# Mutations in a minibinder designed against a LigA domain protein

The target was an extradiol ring-cleavage dioxygenase LigAB LigA subunit domain-containing protein from Bacillales.

Target sequence: MNGYRINKFLFHLSQREEHQLLFLQGDANLFDDYDLEPEEREAILQCSVTRLHQEGVHPLLLMHLSLIHRMDIRELYRQGI

Starting binder: MDREALRRKLSALRRALDRGEYDEELAIEIARLIREALSRGESAEELAELAAEVLGGWAGRSLKIAIEFAEYNPRAIDHAIDFVREMKRFQ

All structures and changes in binding were computed, and none was checked by experiment.

## F90Y and Q91M

In the starting binder, the first parent, F90 of helix 5 lay against target Y4, N7, K8 and F11, with a backbone hydrogen bond to H12. The terminal Q91 grazed F11. Together, F90Y and Q91M left predicted binding essentially unchanged, and neither was kept. Tyrosine added a hydrogen bond to target N7 and methionine settled against F11, but binder M87 lost target L61.

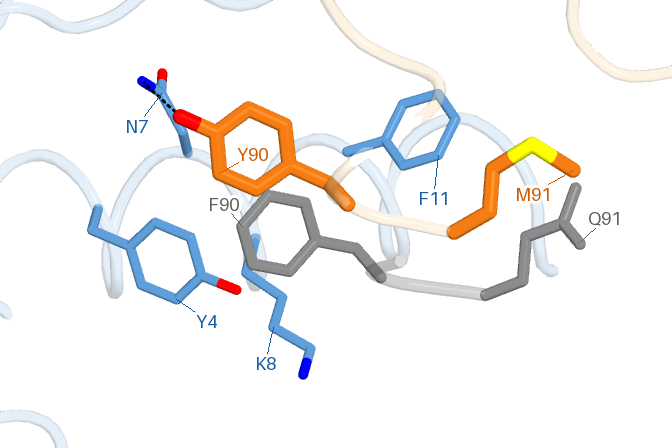
F90Y and Q91M beside target Y4, N7, K8 and F11, with old side chains gray, new ones orange and target residues blue. Only one of the repeated predictions is pictured each time, with dashes for its possible hydrogen bonds; a bond that most other predictions lack is treated as absent in the text.

## R61K and F69I

Both mutations fell in helix 4, where R61 hydrogen-bonded to target Q15 and F69 covered target M63 and L67. The predicted effect was negative. The variant could not be placed reliably on the target, so the loss of arginine's guanidinium group and that of the aromatic ring both remain possible causes.

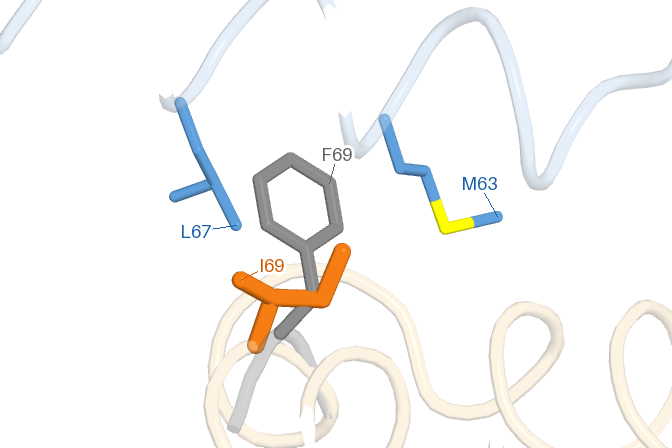
F69I near target M63 and L67, with the variant laid onto the parent's pose.

## A76D and E86Y

In helix 5, A76 rested against target M63, while E86 only brushed target H58. This pair was predicted to weaken binding greatly, and no dependable complex emerged. A carboxylate beside methionine could be costly to desolvate, although the bulky tyrosine may also have contributed.

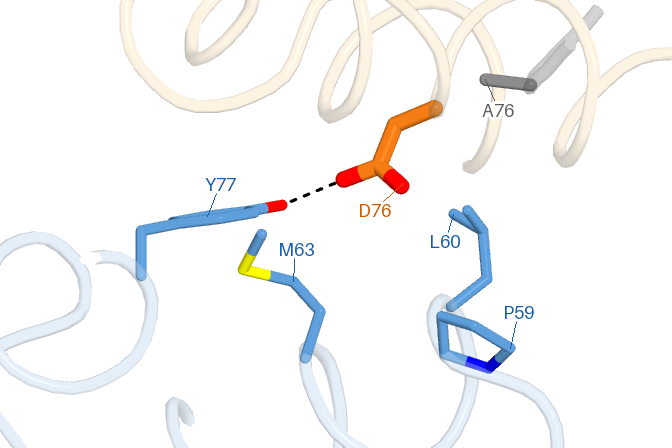
A76D among target P59, L60, M63 and Y77.

## N73Y

N73, in the loop between helices 4 and 5, made only marginal contact with target M63. Tyrosine was expected to enhance affinity greatly, and this variant became the parent. The ring lay among target M63, I73, L76 and Y77, and the residue hydrogen-bonded to the backbone of I81. It probably filled a hydrophobic site that the small, polar asparagine had left unused. Binder I65 replaced F69 and A76 against M63, while binder R75 gained contact with target Y77 and a hydrogen bond to the G80 backbone.

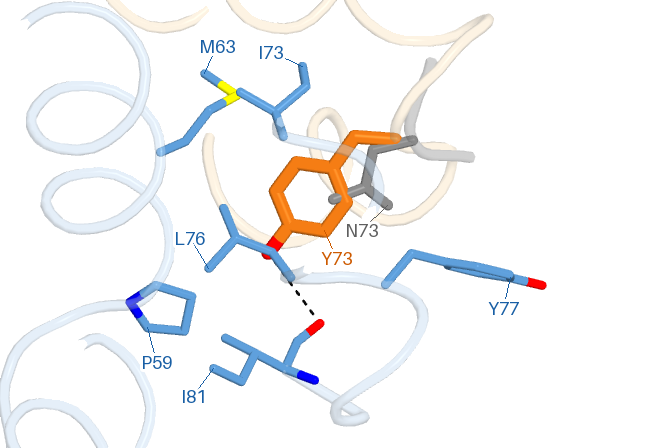
N73Y with target P59, M63, I73, L76, Y77 and I81, with the old binder laid onto the new pose.

## Q91E

In the new parent, the terminal Q91 leaned on target F11. The predicted effect of glutamate was positive, and Q91E was carried forward. E91 scarcely reached F11, while binder R75 and A80 lost their packing against target Y77 and L60, respectively. These contacts do not explain the gain.

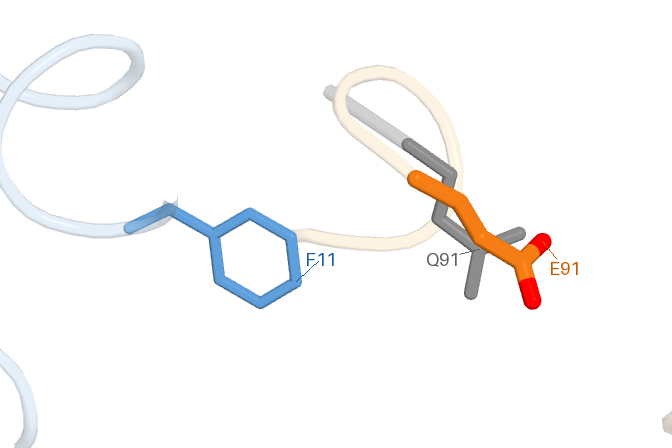
Q91E beside target F11.

## Y72F and A80T

Y72 of helix 4 lay against target I73 and R74, and A80 of helix 5 just reached target L60. A large reduction in affinity was expected from the two mutations. T80 made fuller contact with L60, but F72 had no stable partner, and binder Y73 lost target L76 and I81. Either removing the hydroxyl or adding a β-branched side chain could have disturbed the fit around Y73.

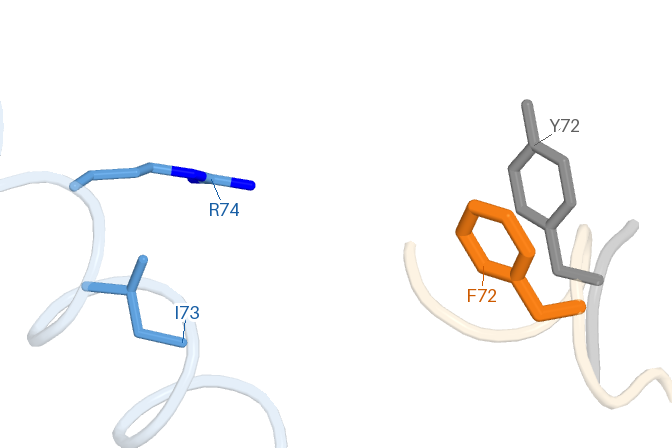
Y72F beside target I73 and R74.

## F90Y with Y73 and E91 present

F90Y was next made alone, replacing the ring that lay against target Y4, N7, K8 and F11. It was predicted to weaken binding. The hydrogen bond to N7 formed again, but binder R61 and F83 lost theirs to target Q15 and the H58 backbone, and binder I65 left target M63. Although binder W58 gained target S14 and L60, accommodating the hydroxyl may have shifted the binder unfavorably.

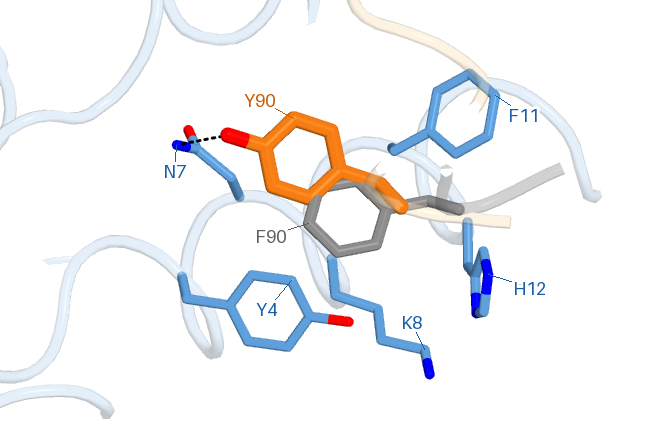
F90Y with target Y4, N7, K8, F11 and H12.

## F83L

F83 of helix 5 sat among target F11, H58, L60 and L61, and hydrogen-bonded to H58 through the backbone. The predicted effect of leucine was strongly negative, leaving the binding mode uncertain. Hydrophobicity alone seemed insufficient here, probably because leucine cannot span the same surface as a flat ring.

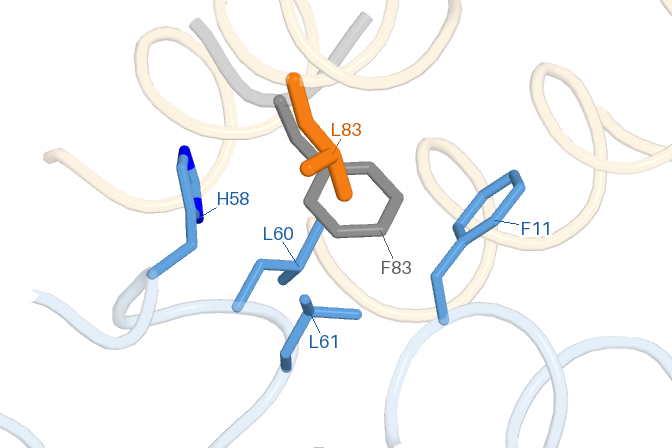
F83L among target F11, H58, L60 and L61.

## S62N and I65V

On helix 4, S62 made glancing contact with target Q15 and L60, and I65 lay against target M63. The combination was predicted to strengthen binding, and both mutations entered the parent. N62 hydrogen-bonded to target Q15 and H64 and rested on L60, while V65 touched both M63 and H64. Binder W58 lost Q15, and binder F83 lost its backbone bond to target H58. The longer amide plausibly bridged polar groups beyond serine's reach, but its contribution was not separated from valine's.

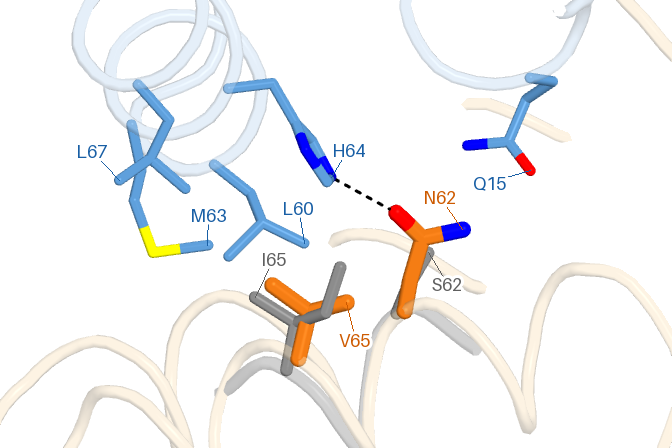
S62N and I65V with target Q15, L60, M63, H64 and L67.

## F90Y with N62 and V65 present

F90 still contacted target Y4, N7, K8, F11 and H12 when F90Y was made on this parent. The mutation was expected to reduce affinity. Y90 bonded to N7 and binder R89 gained a backbone bond to target Y4, but binder E86 and M87 lost target H58, and M87 also lost L61. In every background, the bond to N7 came with losses elsewhere, which may explain why it never brought a net benefit.

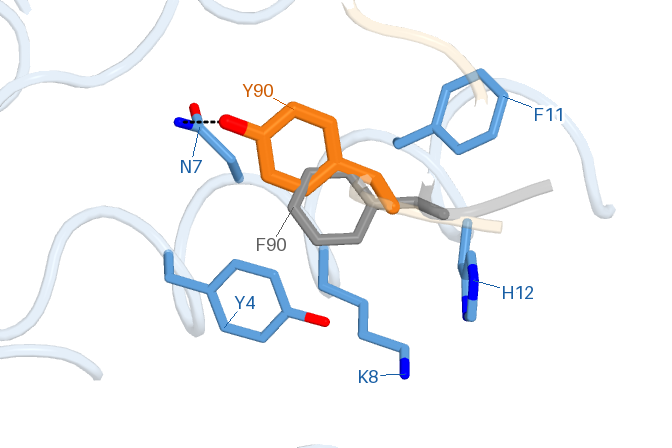
F90Y beside target Y4, N7, K8, F11 and H12.

## H79T and M87L

Along helix 5, H79 covered target P59 and L60, and M87 reached target F11, H58 and L61. Binding was predicted to weaken sharply, and the variant had no well-defined placement. Both replacements were shorter, branched side chains that may have fitted this surface poorly, though neither was tested alone.

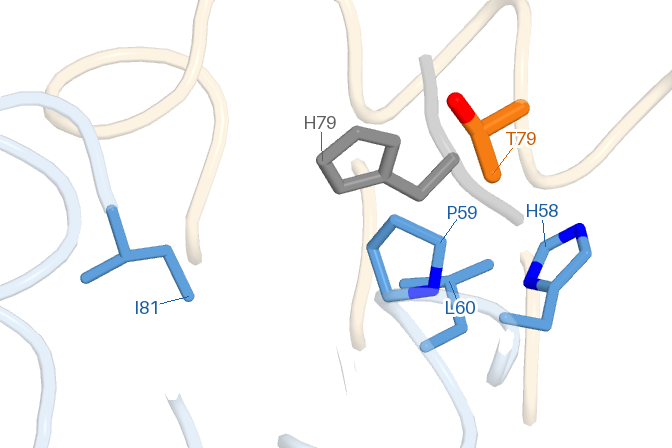
H79T near target H58, P59, L60 and I81.

## Y72N and R75S

Y72 contacted target I73 and R74, while R75, early in helix 5, lay along target Y77 and hydrogen-bonded to the G80 backbone. This variant had a large negative predicted effect. N72 held no consistent contact, and S75 hardly reached Y77. Binder Y73 also lost target M63, and binder N62 lost its hydrogen bonds. Shortening both residues probably removed support on either side of Y73.

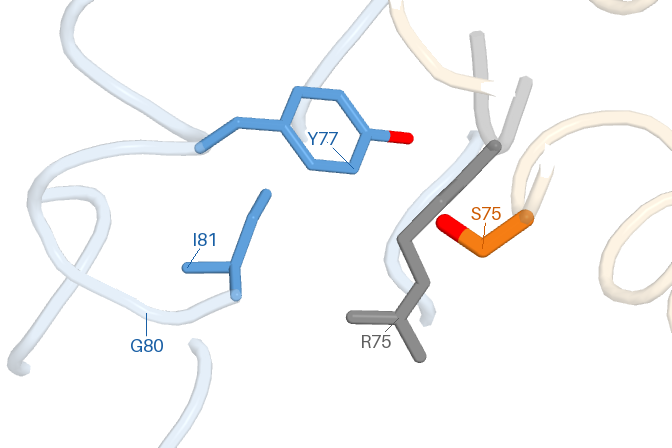
R75S with target Y77, G80 and I81.

## A80P

A80 sat within helix 5, now snug against target L60. Proline was expected to reduce affinity substantially. It retained only a trace of that contact, and binder W58, N62 and Y73 lost target F11, Q15 and I73, respectively, despite new packing around target M63 and L67. Proline lacks a backbone amide hydrogen and may have distorted the helix.

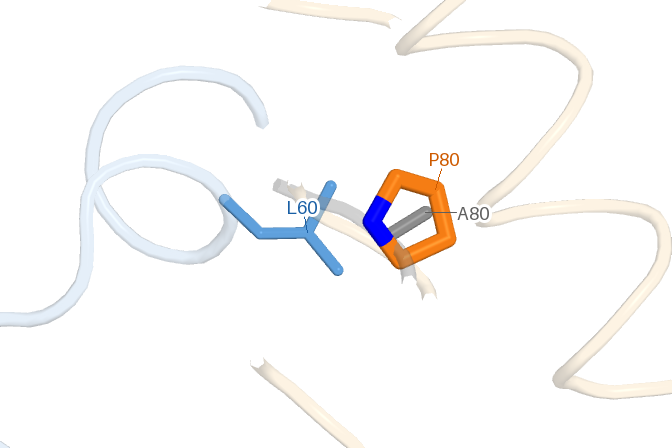
A80P beside target L60.

## A76R and F90M

A76 lightly touched target L60 and M63, while F90 occupied its site at target Y4, N7, K8 and F11. Together the mutations were predicted to weaken binding severely. No reliable complex was obtained, so crowding by arginine could not be distinguished from loss of the ring.

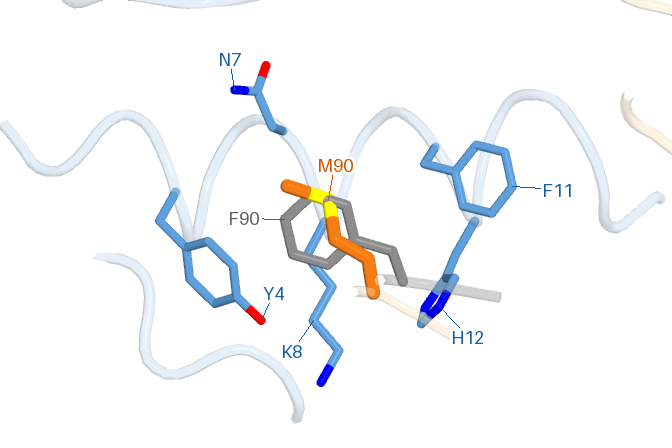
F90M, from the double variant, with target Y4, N7, K8, F11 and H12.

## F90M

F90M alone replaced the same ring, whose residue also made a backbone hydrogen bond to target H12. The predicted effect was strongly negative. Methionine reached the same packing partners, but the H12 bond disappeared and binder M87 lost target L61. A rigid ring probably seats this end of the helix better than a flexible chain. F90M could thus account for much of the preceding loss, leaving A76R unresolved.

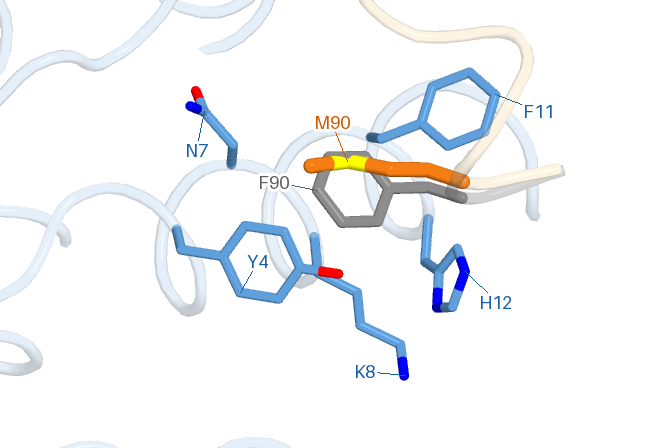
F90M alone with target Y4, N7, K8, F11 and H12.

## D82Q

D82 of helix 5 hydrogen-bonded to target H58. With glutamine, affinity was expected to fall. The bond persisted and binder W58 regained target Q15, so the contacts offered no explanation. A short, charged carboxylate may simply be a better partner for this histidine than a longer, neutral amide.

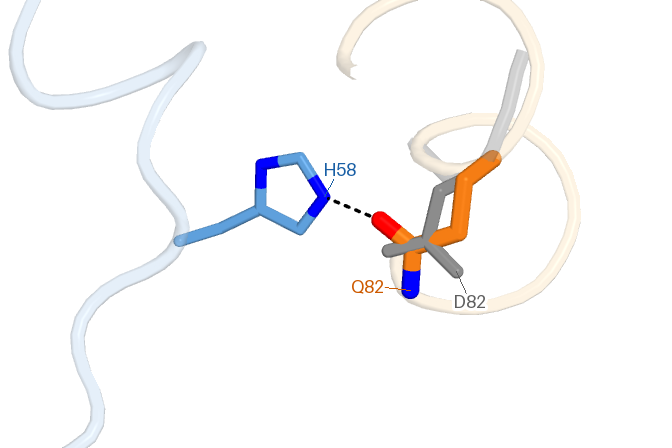
D82Q beside target H58.

## Y73S and M87E

Loop residue Y73 engaged target M63, I73, L76, Y77 and I81, and M87 lay against target F11, H58 and L61. These mutations were predicted to weaken binding greatly. S73 kept only Y77 and E87 only F11, while binder P74 and E86 lost Y77 and H58, respectively. Both mutations removed nonpolar packing, and the likely cost at position 73 agreed with the earlier gain from N73Y.

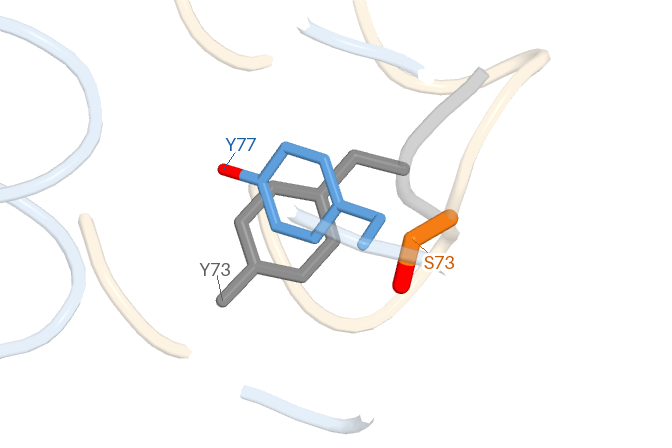
Y73S beside target Y77, with the old binder laid onto the new pose.

## The final design and the target's preferences

The best design carried S62N, I65V, N73Y and Q91E. It was predicted to bind far better than the starting binder, with a confidently modelled interface.

Final binder: MDREALRRKLSALRRALDRGEYDEELAIEIARLIREALSRGESAEELAELAAEVLGGWAGRNLKVAIEFAEYYPRAIDHAIDFVREMKRFE

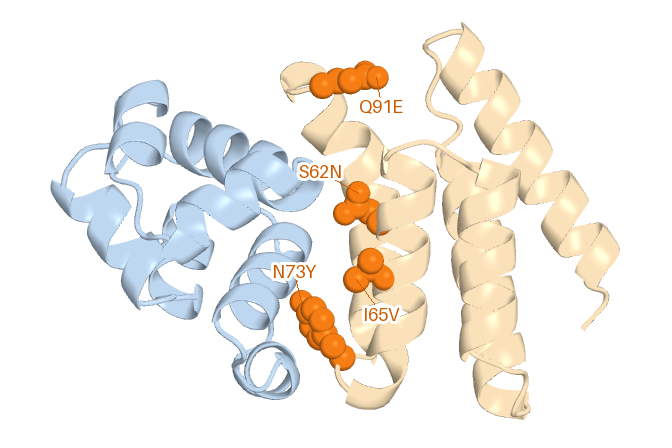
The final complex, with the target pale blue, the binder pale orange and side chains that differ from the start as orange spheres.

The predictions favored aromatic residues at three binder positions: tyrosine at 73 among target M63, I73, L76, Y77 and I81; phenylalanine at 83 against target F11, H58, L60 and L61; and phenylalanine at 90 against target Y4, N7, K8 and F11. Around these anchors, they preferred aspartate at 82 facing target H58, a small, helix-compatible alanine at 80 beside target L60, and N62 with V65 near target Q15, M63 and H64. Glutamate was favored at 91 for no evident structural reason.

Binder R61, F69, Y72, R75, H79 and M87 also appeared worth retaining, although each was changed only alongside another residue. The predictions argued against aliphatic replacements at 83 and 90, proline within helix 5 and, less certainly, charges at 76 and 87. They also argued against tyrosine at 90, whose extra hydrogen bond never improved predicted binding.